# Design review: an antibody Fv against Acinetobacter RecX

Target, the Acinetobacter regulatory protein RecX (possibly a single domain): MGFFNTSDQDNHVHNLLLNKKEILMEYRVDVLVEKYIGASKEIQQIIVQILKERGYSSREIEHMLKENK

Starting Fv: VH: QVQLVESGGGVVQPGRSLRLSCAASGFTFRNFRMHWVRQAPGKGLEWVAVIFVDGVDTYSVDSVKGRFTISRDNSKNTLFLQMNSLRAEDTAVYYCAKQGTGPRSFPDSGVWGQGTTVTVSS VL: QSVLTQPPSVSAAPGQKVTISCSGSSSIIGKNLVSWYQQLPGTAPKLLIYDDNKRPSGIPDRFSGSKSGTSTTLGITGLQTGDEADYYCGTFDNSLNELVFGGGTKLTVL

In silico complex, binder last:
């Protein structure tokens, strides 16, 4: 849920999400879990995607992200 | 700082049981898969078992299946290895290790415990 | 015999460079990320390289990792006598959910 819609250089949602995924992919899992808390739905989906790509099972992801809320 | 401390090793007769513990600190334990790795005297490293973050999914090397059980208590940041029906070939230093953060990572972060020694002899 | 193959020993003089190879099948090395561990005599293994070529904090850049096809290599430059140790490659096989280690390589600094 965004509170401020800034018109920045990255107006394309797709390109912003790809850039954000590339940045997020460099974080350790514990940092990703912390950033998930309070993030937008789109960023949360990217974090889940990264965790899946790292080989975590769906049950592991649910456990990590649900318990940290 | 990330720290892993193993305990529970000892000298036991074949057929007996031991329970190893690994106390973890300095990281969010419940977010990481945990492993036991062992090293027999004068030999290389041998993976023993892994437990996933939810404490349900586990996998182990064939030589210990049915005899060893890996478990965890996420509320106490503790990893366990229950070793039943011990054999002479189980004699080793047992290390716990935290799995890494990268894609399909081997255990990382530079932290293994110092190990706890299990000797199985008559 | 190990699924990952390492030479049993390598040696070089202080200040020189050495490489330690770790070979496996394309289904292991080609599909999974490799880590390297240093084990000094009488101590626990220490992570040197993870994710094929990344160094954890505190590991000097004279240690390096690389991968080409089904082979990975640990490189050590500026050899010091304190580098004498056993070195292991390892990988987590996500398809079988198990760790696989090489047999280890003893490095001697002459």
């Amino acid at each position: 849920m965004g509170f401020f819609n800034t018109s920045d250089q990255d107006n394309h949602v797709h390109n912003l999400l790809l850039n954000k995924k590339e940045i997020l992919m460099e974080y350790r899992v514990d940092v990703l879990v912390e950033k998930y808390i309070g993030a937008s739905k789109e960023i949360q989906q990217i974090i889940v995607q990264i965790l899946k790509e790292r080989g975590y099972s769906s049950r592991e992801i649910e456990h990590m992200l649900k318990e940290n809320k | 700082q990330v720290q892993l401390v193993e305990s529970g090793g000892g000298v036991v007769q074949p057929g007996r049981s031991l329970r190893l513990s690994c106390a973890a600190s300095g990281f969010t334990f419940r977010n990481f898969r945990m492993h036991w790795v062992r090293q027999a005297p004068g030999k290389g490293l041998e993976w023993v078992a892994v437990i996933f973050v939810d404490g349900v999914d586990t996998y182990s090397v064939d030589s210990v299946k049915g005899r060893f059980t890996i478990s965890r208590d996420n509320s106490k940041n503790t990893l366990f290895l229950q070793m039943n029906s011990l054999r002479a070939e189980d004699t080793a230093v047992y290390y716990c290790a935290k799995q890494g953060t990268g894609p399909r990572s081997f255990p990382d972060s530079g932290v293994w415990g110092q190990g706890t020694t299990v000797t199985v002899s008559s | 015999q190990s699924v990952l193959t390492q030479p049993p020993s390598v040696s070089a003089a202080p200040g020189q460079k050495v490489t330690i190879s770790c070979s496996g099948s394309s289904s292991i090395i080609g599909k999974n990320l490799v880590s390297w561990y240093q084990q000094l005599p009488g101590t626990a293994p220490k992570l040197l390289i993870y994710d094929d070529n990344k160094r954890p904090s505190g590991i000097p850049d004279r240690f390096s990792g690389s991968k080409s096809g089904t082979s990975t290599t640990l490189g050590i430059t500026g050899l010091q006598t304190g580098d004498e140790a056993d070195y292991y490659c390892g990988t987590f096989d996500n398809s079988l959910n198990e760790l696989v280690f090489g047999g280890g390589t003893k490095l001697t600094v002459l």

The site comprised two helical regions of RecX and adjoining loop residues. CDR-H1 reached from target Val29 and Asp30 across to Glu60, Met64 and Glu67. CDR-H2 lay along target Arg59, Glu60, His63 and Met64, while CDR-H3 met target Val29 and Arg54.

Binder residues carry a VH or VL label and are numbered sequentially along each chain. No experimental data support the structures or binding outcomes described here; all are predictions.

## Trial 1: VH Arg33→Asn

The VH Arg33→Asn variant was assessed, and its predicted binding was weaker than that of the parent sequence, meaning the best design so far. In CDR-H1, the arginine had formed a salt bridge with target Glu60 and a hydrogen bond to the target Gly55 backbone. The variant could not be placed reliably, but a short, neutral asparagine probably could not span those partners.

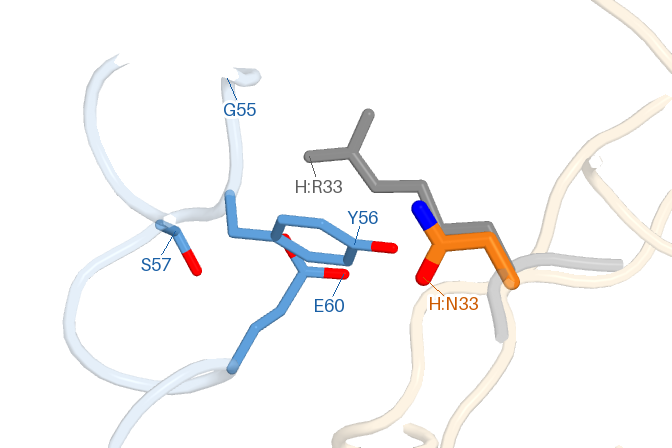
VH Arg33→Asn overlaid on the parent pose, with the old side chain gray, the new one orange, and target Gly55, Tyr56, Ser57 and Glu60 blue. The close-ups each come from a single predicted structure, whose polar contacts are dashed; the text follows the consensus of the predictions, so the two can differ.

## Trial 2: VH Arg30→Thr

Introduced into the parent sequence, VH Arg30→Thr produced a predicted loss in binding. This CDR-H1 arginine had rested against target Glu67, paired with its charge and hydrogen-bonded to target Asn68. Threonine's lack of reach and charge may explain the loss, although its own contacts were uncertain.

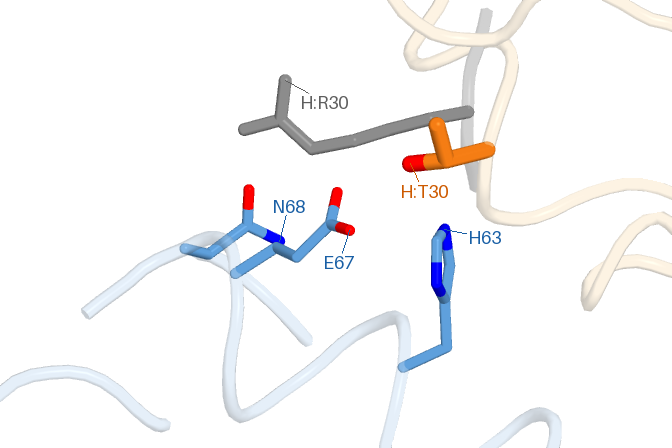
VH Arg30→Thr on the parent pose, with target His63, Glu67 and Asn68.

## Trial 3: VH Phe52→Tyr

Following VH Phe52→Tyr, the modelled complex showed impaired binding. The CDR-H2 phenylalanine had lain against target Glu60. Tyrosine adds only a hydroxyl, which may have been hard to accommodate, but no dependable structure emerged to confirm this.

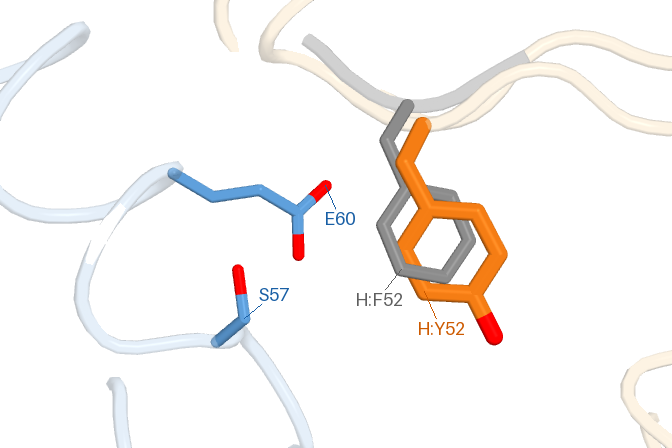
VH Phe52→Tyr on the parent pose, with target Ser57 and Glu60.

## Trial 4: VH Arg33→His

For the VH Arg33→His variant, computed binding was weaker than that of the parent sequence. Its binding geometry was unresolved. Histidine is shorter than arginine and mostly uncharged, so, like asparagine, it probably failed to replace the links to target Gly55 and Glu60.

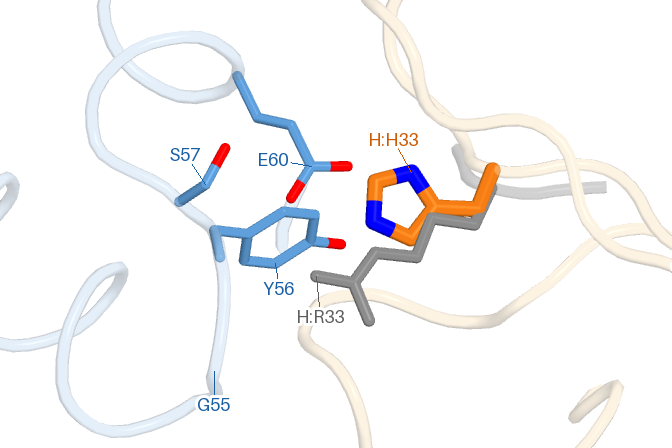
VH Arg33→His on the parent pose, with target Gly55, Tyr56, Ser57 and Glu60.

## Trial 5: VH Val56→Asp

Placed in the parent sequence, VH Val56→Asp brought a loss in predicted binding. The CDR-H2 valine had only grazed target Arg59. An aspartate might have paired with that arginine, but the variant had no trustworthy pose, and so slight a contact does not explain the loss.

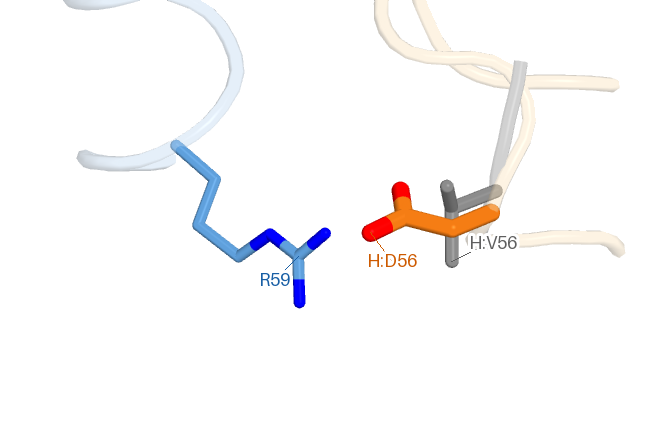
VH Val56→Asp on the parent pose, with target Arg59.

## Trial 6: VH Val53→Tyr

After VH Val53→Tyr, the complex showed poorer predicted binding. This CDR-H2 valine had nestled among target Glu60, His63 and Met64, its backbone hydrogen-bonded to Glu60. The variant's placement was uncertain; tyrosine was plausibly too bulky to sit so close to the helix.

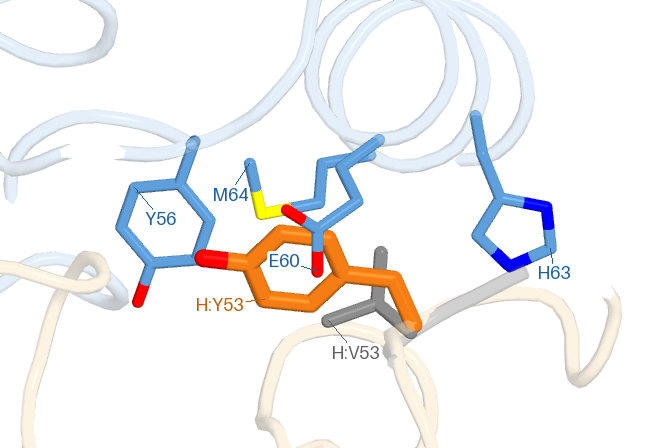
VH Val53→Tyr on the parent pose, with target Tyr56, Glu60, His63 and Met64.

## Trial 7: VH Phe52→Gln

The variant assessed here was VH Phe52→Gln, and its predicted binding fell below that of the parent sequence. No reliable arrangement was found. A flexible, polar amide presumably made a poor substitute for the flat ring against target Glu60.

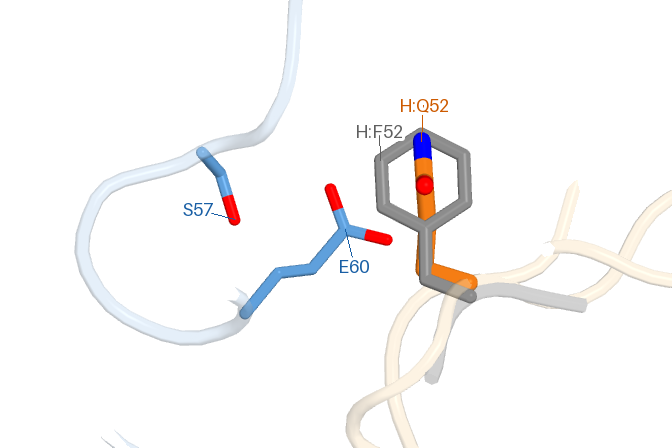
VH Phe52→Gln on the parent pose, with target Ser57 and Glu60.

## Trial 8: VH Asn31→Tyr

Introduced into the parent sequence, VH Asn31→Tyr produced a large gain in predicted binding. The CDR-H1 asparagine had touched only target Met64. Tyrosine kept that contact, extended to target Val29, Asp30 and Val33, and made a backbone hydrogen bond to target Tyr56. Its ring probably helped by covering a largely nonpolar patch spanning both helical regions.

The pose also shifted. VH Arg33 gained packing against target Glu60, and VH Thr101 gained packing and a hydrogen bond with target Tyr56. VH Arg30 and VH Phe32 lost their packing against target Glu67 and Asp30, respectively. This variant became the parent sequence.

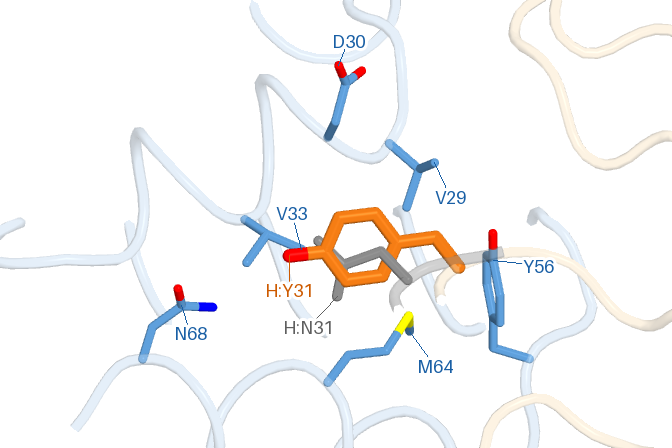
VH Asn31→Tyr with target Val29, Asp30, Val33, Tyr56, Met64 and Asn68.

## Trial 9: VH Arg33→Asn

Following VH Arg33→Asn, now alongside VH Tyr31, the complex showed severely impaired predicted binding. The arginine had bonded to the target Gly55 backbone and both packed and paired with target Glu60. Asparagine again gave no convincing pose, suggesting that the tyrosine could not compensate for losing these interactions.

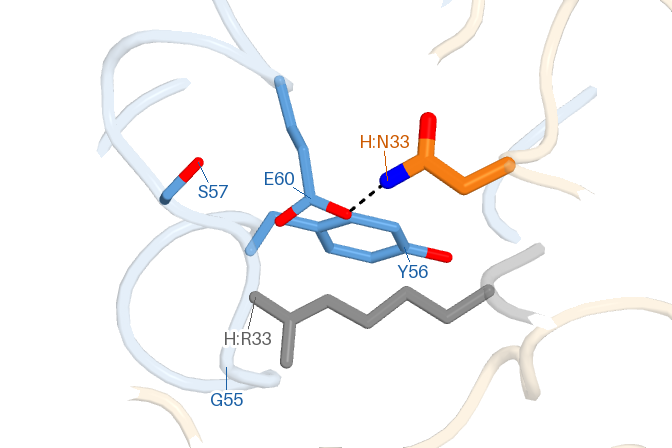
VH Arg33→Asn with target Gly55, Tyr56, Ser57 and Glu60.

## Trial 10: VH Tyr31→Thr

For the VH Tyr31→Thr variant, modelled binding was far weaker than that of the parent sequence. Threonine retained contact with target Val29 and Met64 and the backbone bond to target Tyr56, but no longer reached target Asp30 or Val33. Elsewhere, VH Thr28 gained a hydrogen bond to target Asp30, and VH Arg104 met target Met25. These additions apparently could not replace the ring's broad coverage.

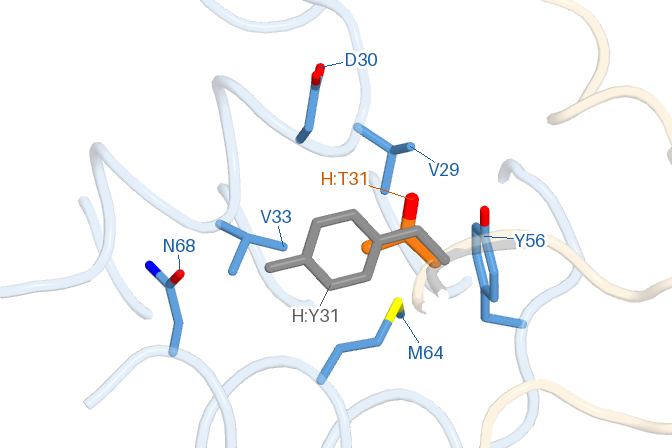
VH Tyr31→Thr with target Val29, Asp30, Val33, Tyr56, Met64 and Asn68.

## Trial 11: VH Thr101→Lys

Made in the parent sequence, VH Thr101→Lys produced essentially no net change in predicted binding. The CDR-H3 threonine had packed against and hydrogen-bonded to target Tyr56. In a shifted pose, lysine instead bonded to the target Met25 backbone and lay against target Arg54, bringing like charges close. Gains and costs may have cancelled, and the mutation was not kept.

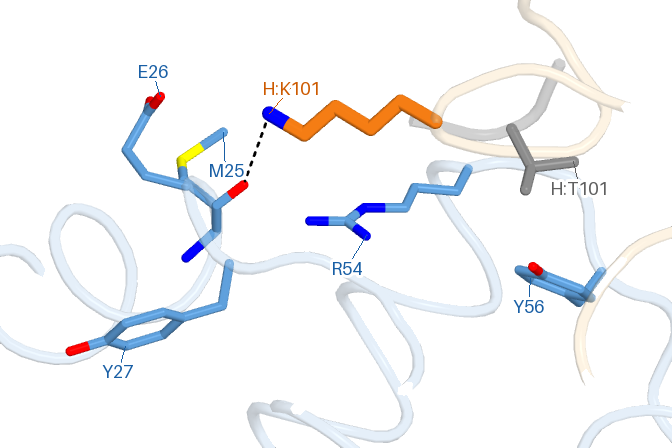
VH Thr101→Lys with target Met25, Glu26, Tyr27, Arg54 and Tyr56.

## Trial 12: VH Tyr31→Asp

After VH Tyr31→Asp, the computed complex showed greatly impaired binding. The new contacts could not be established. A small, charged aspartate was probably ill suited to target Val29, Val33 and Met64, which the ring had covered, and target Asp30 may have repelled it.

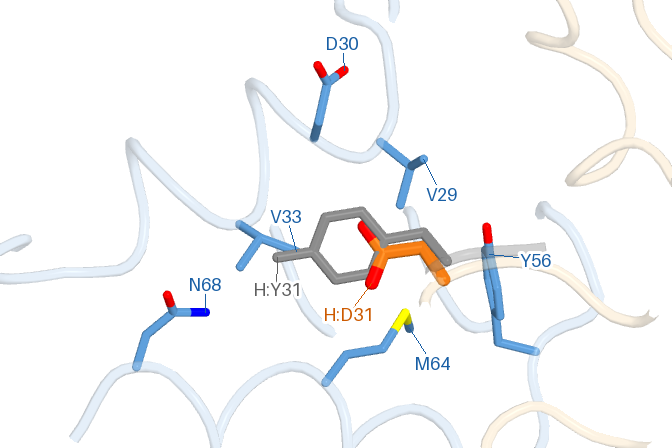
VH Tyr31→Asp on the parent pose, with target Val29, Asp30, Val33, Tyr56 and Met64.

## Trial 13: VH Thr101→Asp

The VH Thr101→Asp variant was assessed, and its predicted binding was on par with that of the parent sequence. Aspartate exchanged the contacts with target Tyr56 for packing against target Arg28 and Val29, a hydrogen bond to that valine's backbone and a salt bridge with target Arg54. VH Asp108 also paired with target Arg28, while VH Tyr31 lost touch with target Val29. The lost contacts and the cost of burying charge may have offset the new pairs. Threonine was retained.

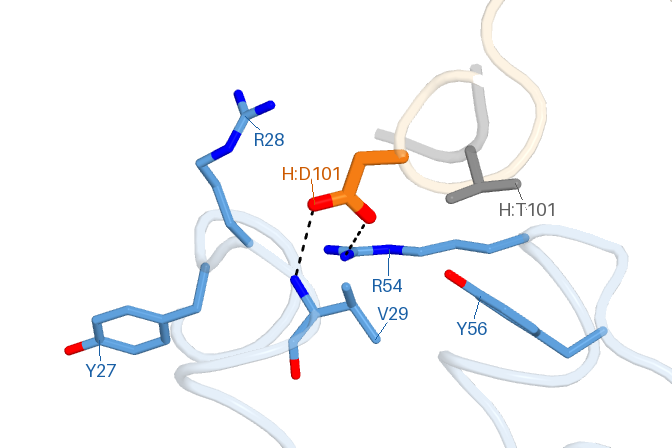
VH Thr101→Asp with target Tyr27, Arg28, Val29, Arg54 and Tyr56.

## Trial 14: VH Phe52→Arg

Introduced into the parent sequence, VH Phe52→Arg produced a loss in computed binding. Arginine still lay against target Glu60 but formed no salt bridge. VH Arg33 lost its packing against that glutamate, VH Thr101 its hydrogen bond to target Tyr56, and VH Pro103 its contact with target Arg54. Together with the tyrosine and glutamine results, this suggested a preference for a wholly nonpolar ring, even beside an acidic residue.

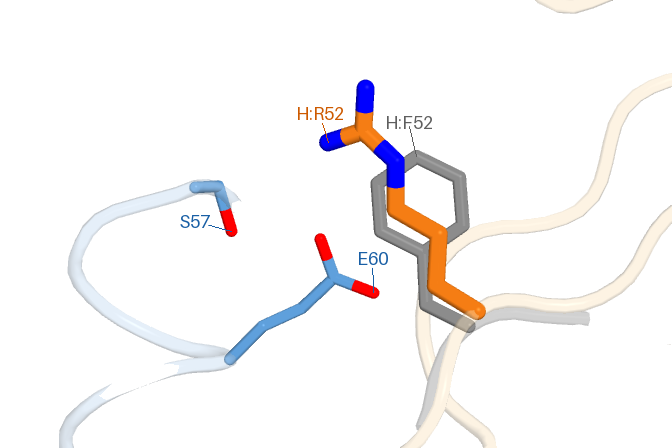
VH Phe52→Arg with target Ser57 and Glu60.

## Trial 15: VH Pro103→Trp

Following VH Pro103→Trp, the complex showed roughly unchanged predicted binding. The CDR-H3 proline had rested on target Arg54. Tryptophan additionally reached target Met25 and Glu53, while VH Thr101 lost its hydrogen bond to target Tyr56. The wider contact brought no evident advantage, and proline stayed.

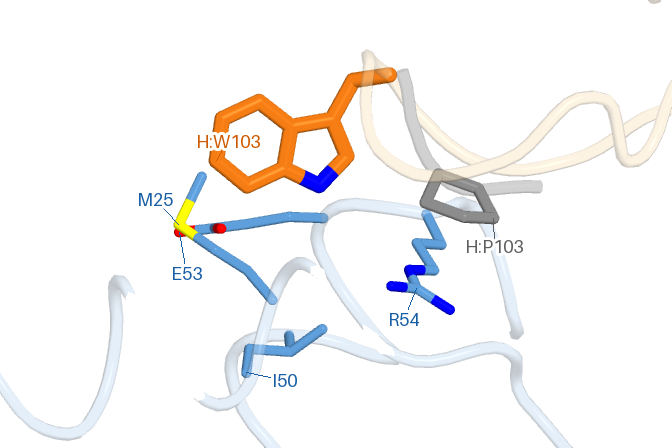
VH Pro103→Trp, with the old binder overlaid on the new pose beside target Met25, Ile50, Glu53 and Arg54.

## Trial 16: VH Asp54→Asn

For the VH Asp54→Asn variant, predicted binding was stronger than that of the parent sequence. Both residues at this CDR-H2 position packed against target His63, so the contacts do not explain the gain. The aspartate's original salt bridge with target Arg59 was already absent in the parent sequence, and removing an unpaired charge may have helped. This variant became the parent sequence.

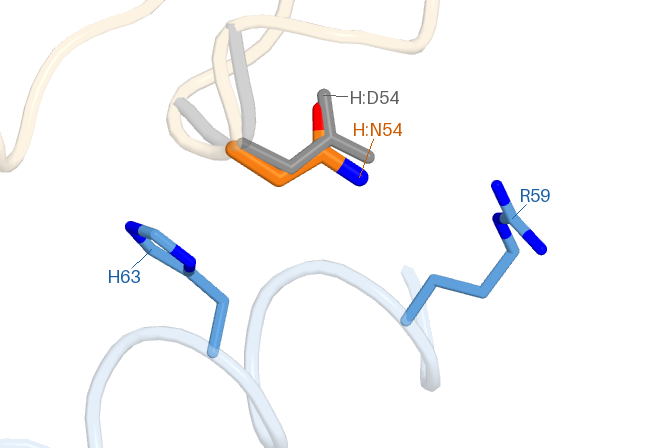
VH Asp54→Asn with target Arg59 and His63.

## Trial 17: VH Tyr31→Lys

Placed in the parent sequence, VH Tyr31→Lys produced a large predicted loss in binding. The variant could not be positioned with confidence. Although lysine could in principle pair with target Asp30, its slender, charged side chain probably could not cover target Val29, Val33 and Met64 as tyrosine had.

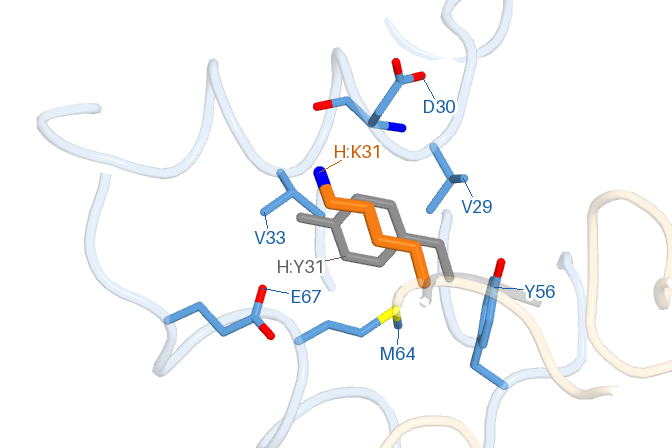
VH Tyr31→Lys on the parent pose, with target Val29, Asp30, Val33, Tyr56 and Met64.

## The resulting design

The best design carried VH Asn31→Tyr + Asp54→Asn. Its predicted binding was far better than that of the starting Fv, and its interface was modelled with confidence.

Final Fv: VH: QVQLVESGGGVVQPGRSLRLSCAASGFTFRYFRMHWVRQAPGKGLEWVAVIFVNGVDTYSVDSVKGRFTISRDNSKNTLFLQMNSLRAEDTAVYYCAKQGTGPRSFPDSGVWGQGTTVTVSS VL: QSVLTQPPSVSAAPGQKVTISCSGSSSIIGKNLVSWYQQLPGTAPKLLIYDDNKRPSGIPDRFSGSKSGTSTTLGITGLQTGDEADYYCGTFDNSLNELVFGGGTKLTVL

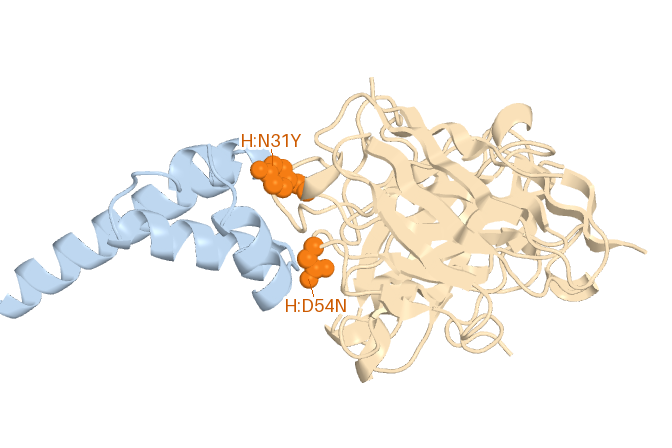
The whole final complex, with RecX pale blue, the Fv pale orange, and the changed side chains, VH Tyr31 and Asn54, as orange spheres.

## What RecX wants from a binder

The predictions favored an interface carried by VH, above all by a broad aromatic side chain at VH 31 across target Val29, Asp30, Val33 and Met64. Tyrosine, the only ring tried there, far outperformed small polar or charged residues. They also favored a long, positive arginine at VH 33, linking target Glu60 to the target Gly55 backbone. Arginine beat threonine at VH 30 in the starting design, although it was not among the final contacts.

In CDR-H2, the predictions preferred nonpolar phenylalanine at VH 52, compact valine at VH 53 and, with VH Tyr31 present, neutral asparagine at VH 54. CDR-H3 was more permissive, accepting either charge at VH 101 and tryptophan at VH 103 without clear gain. The changes to avoid, on this computed evidence, were removing the ring at VH 31, shortening and neutralizing VH 33, and adding polarity at VH 52, bulk at VH 53 or negative charge at VH 56.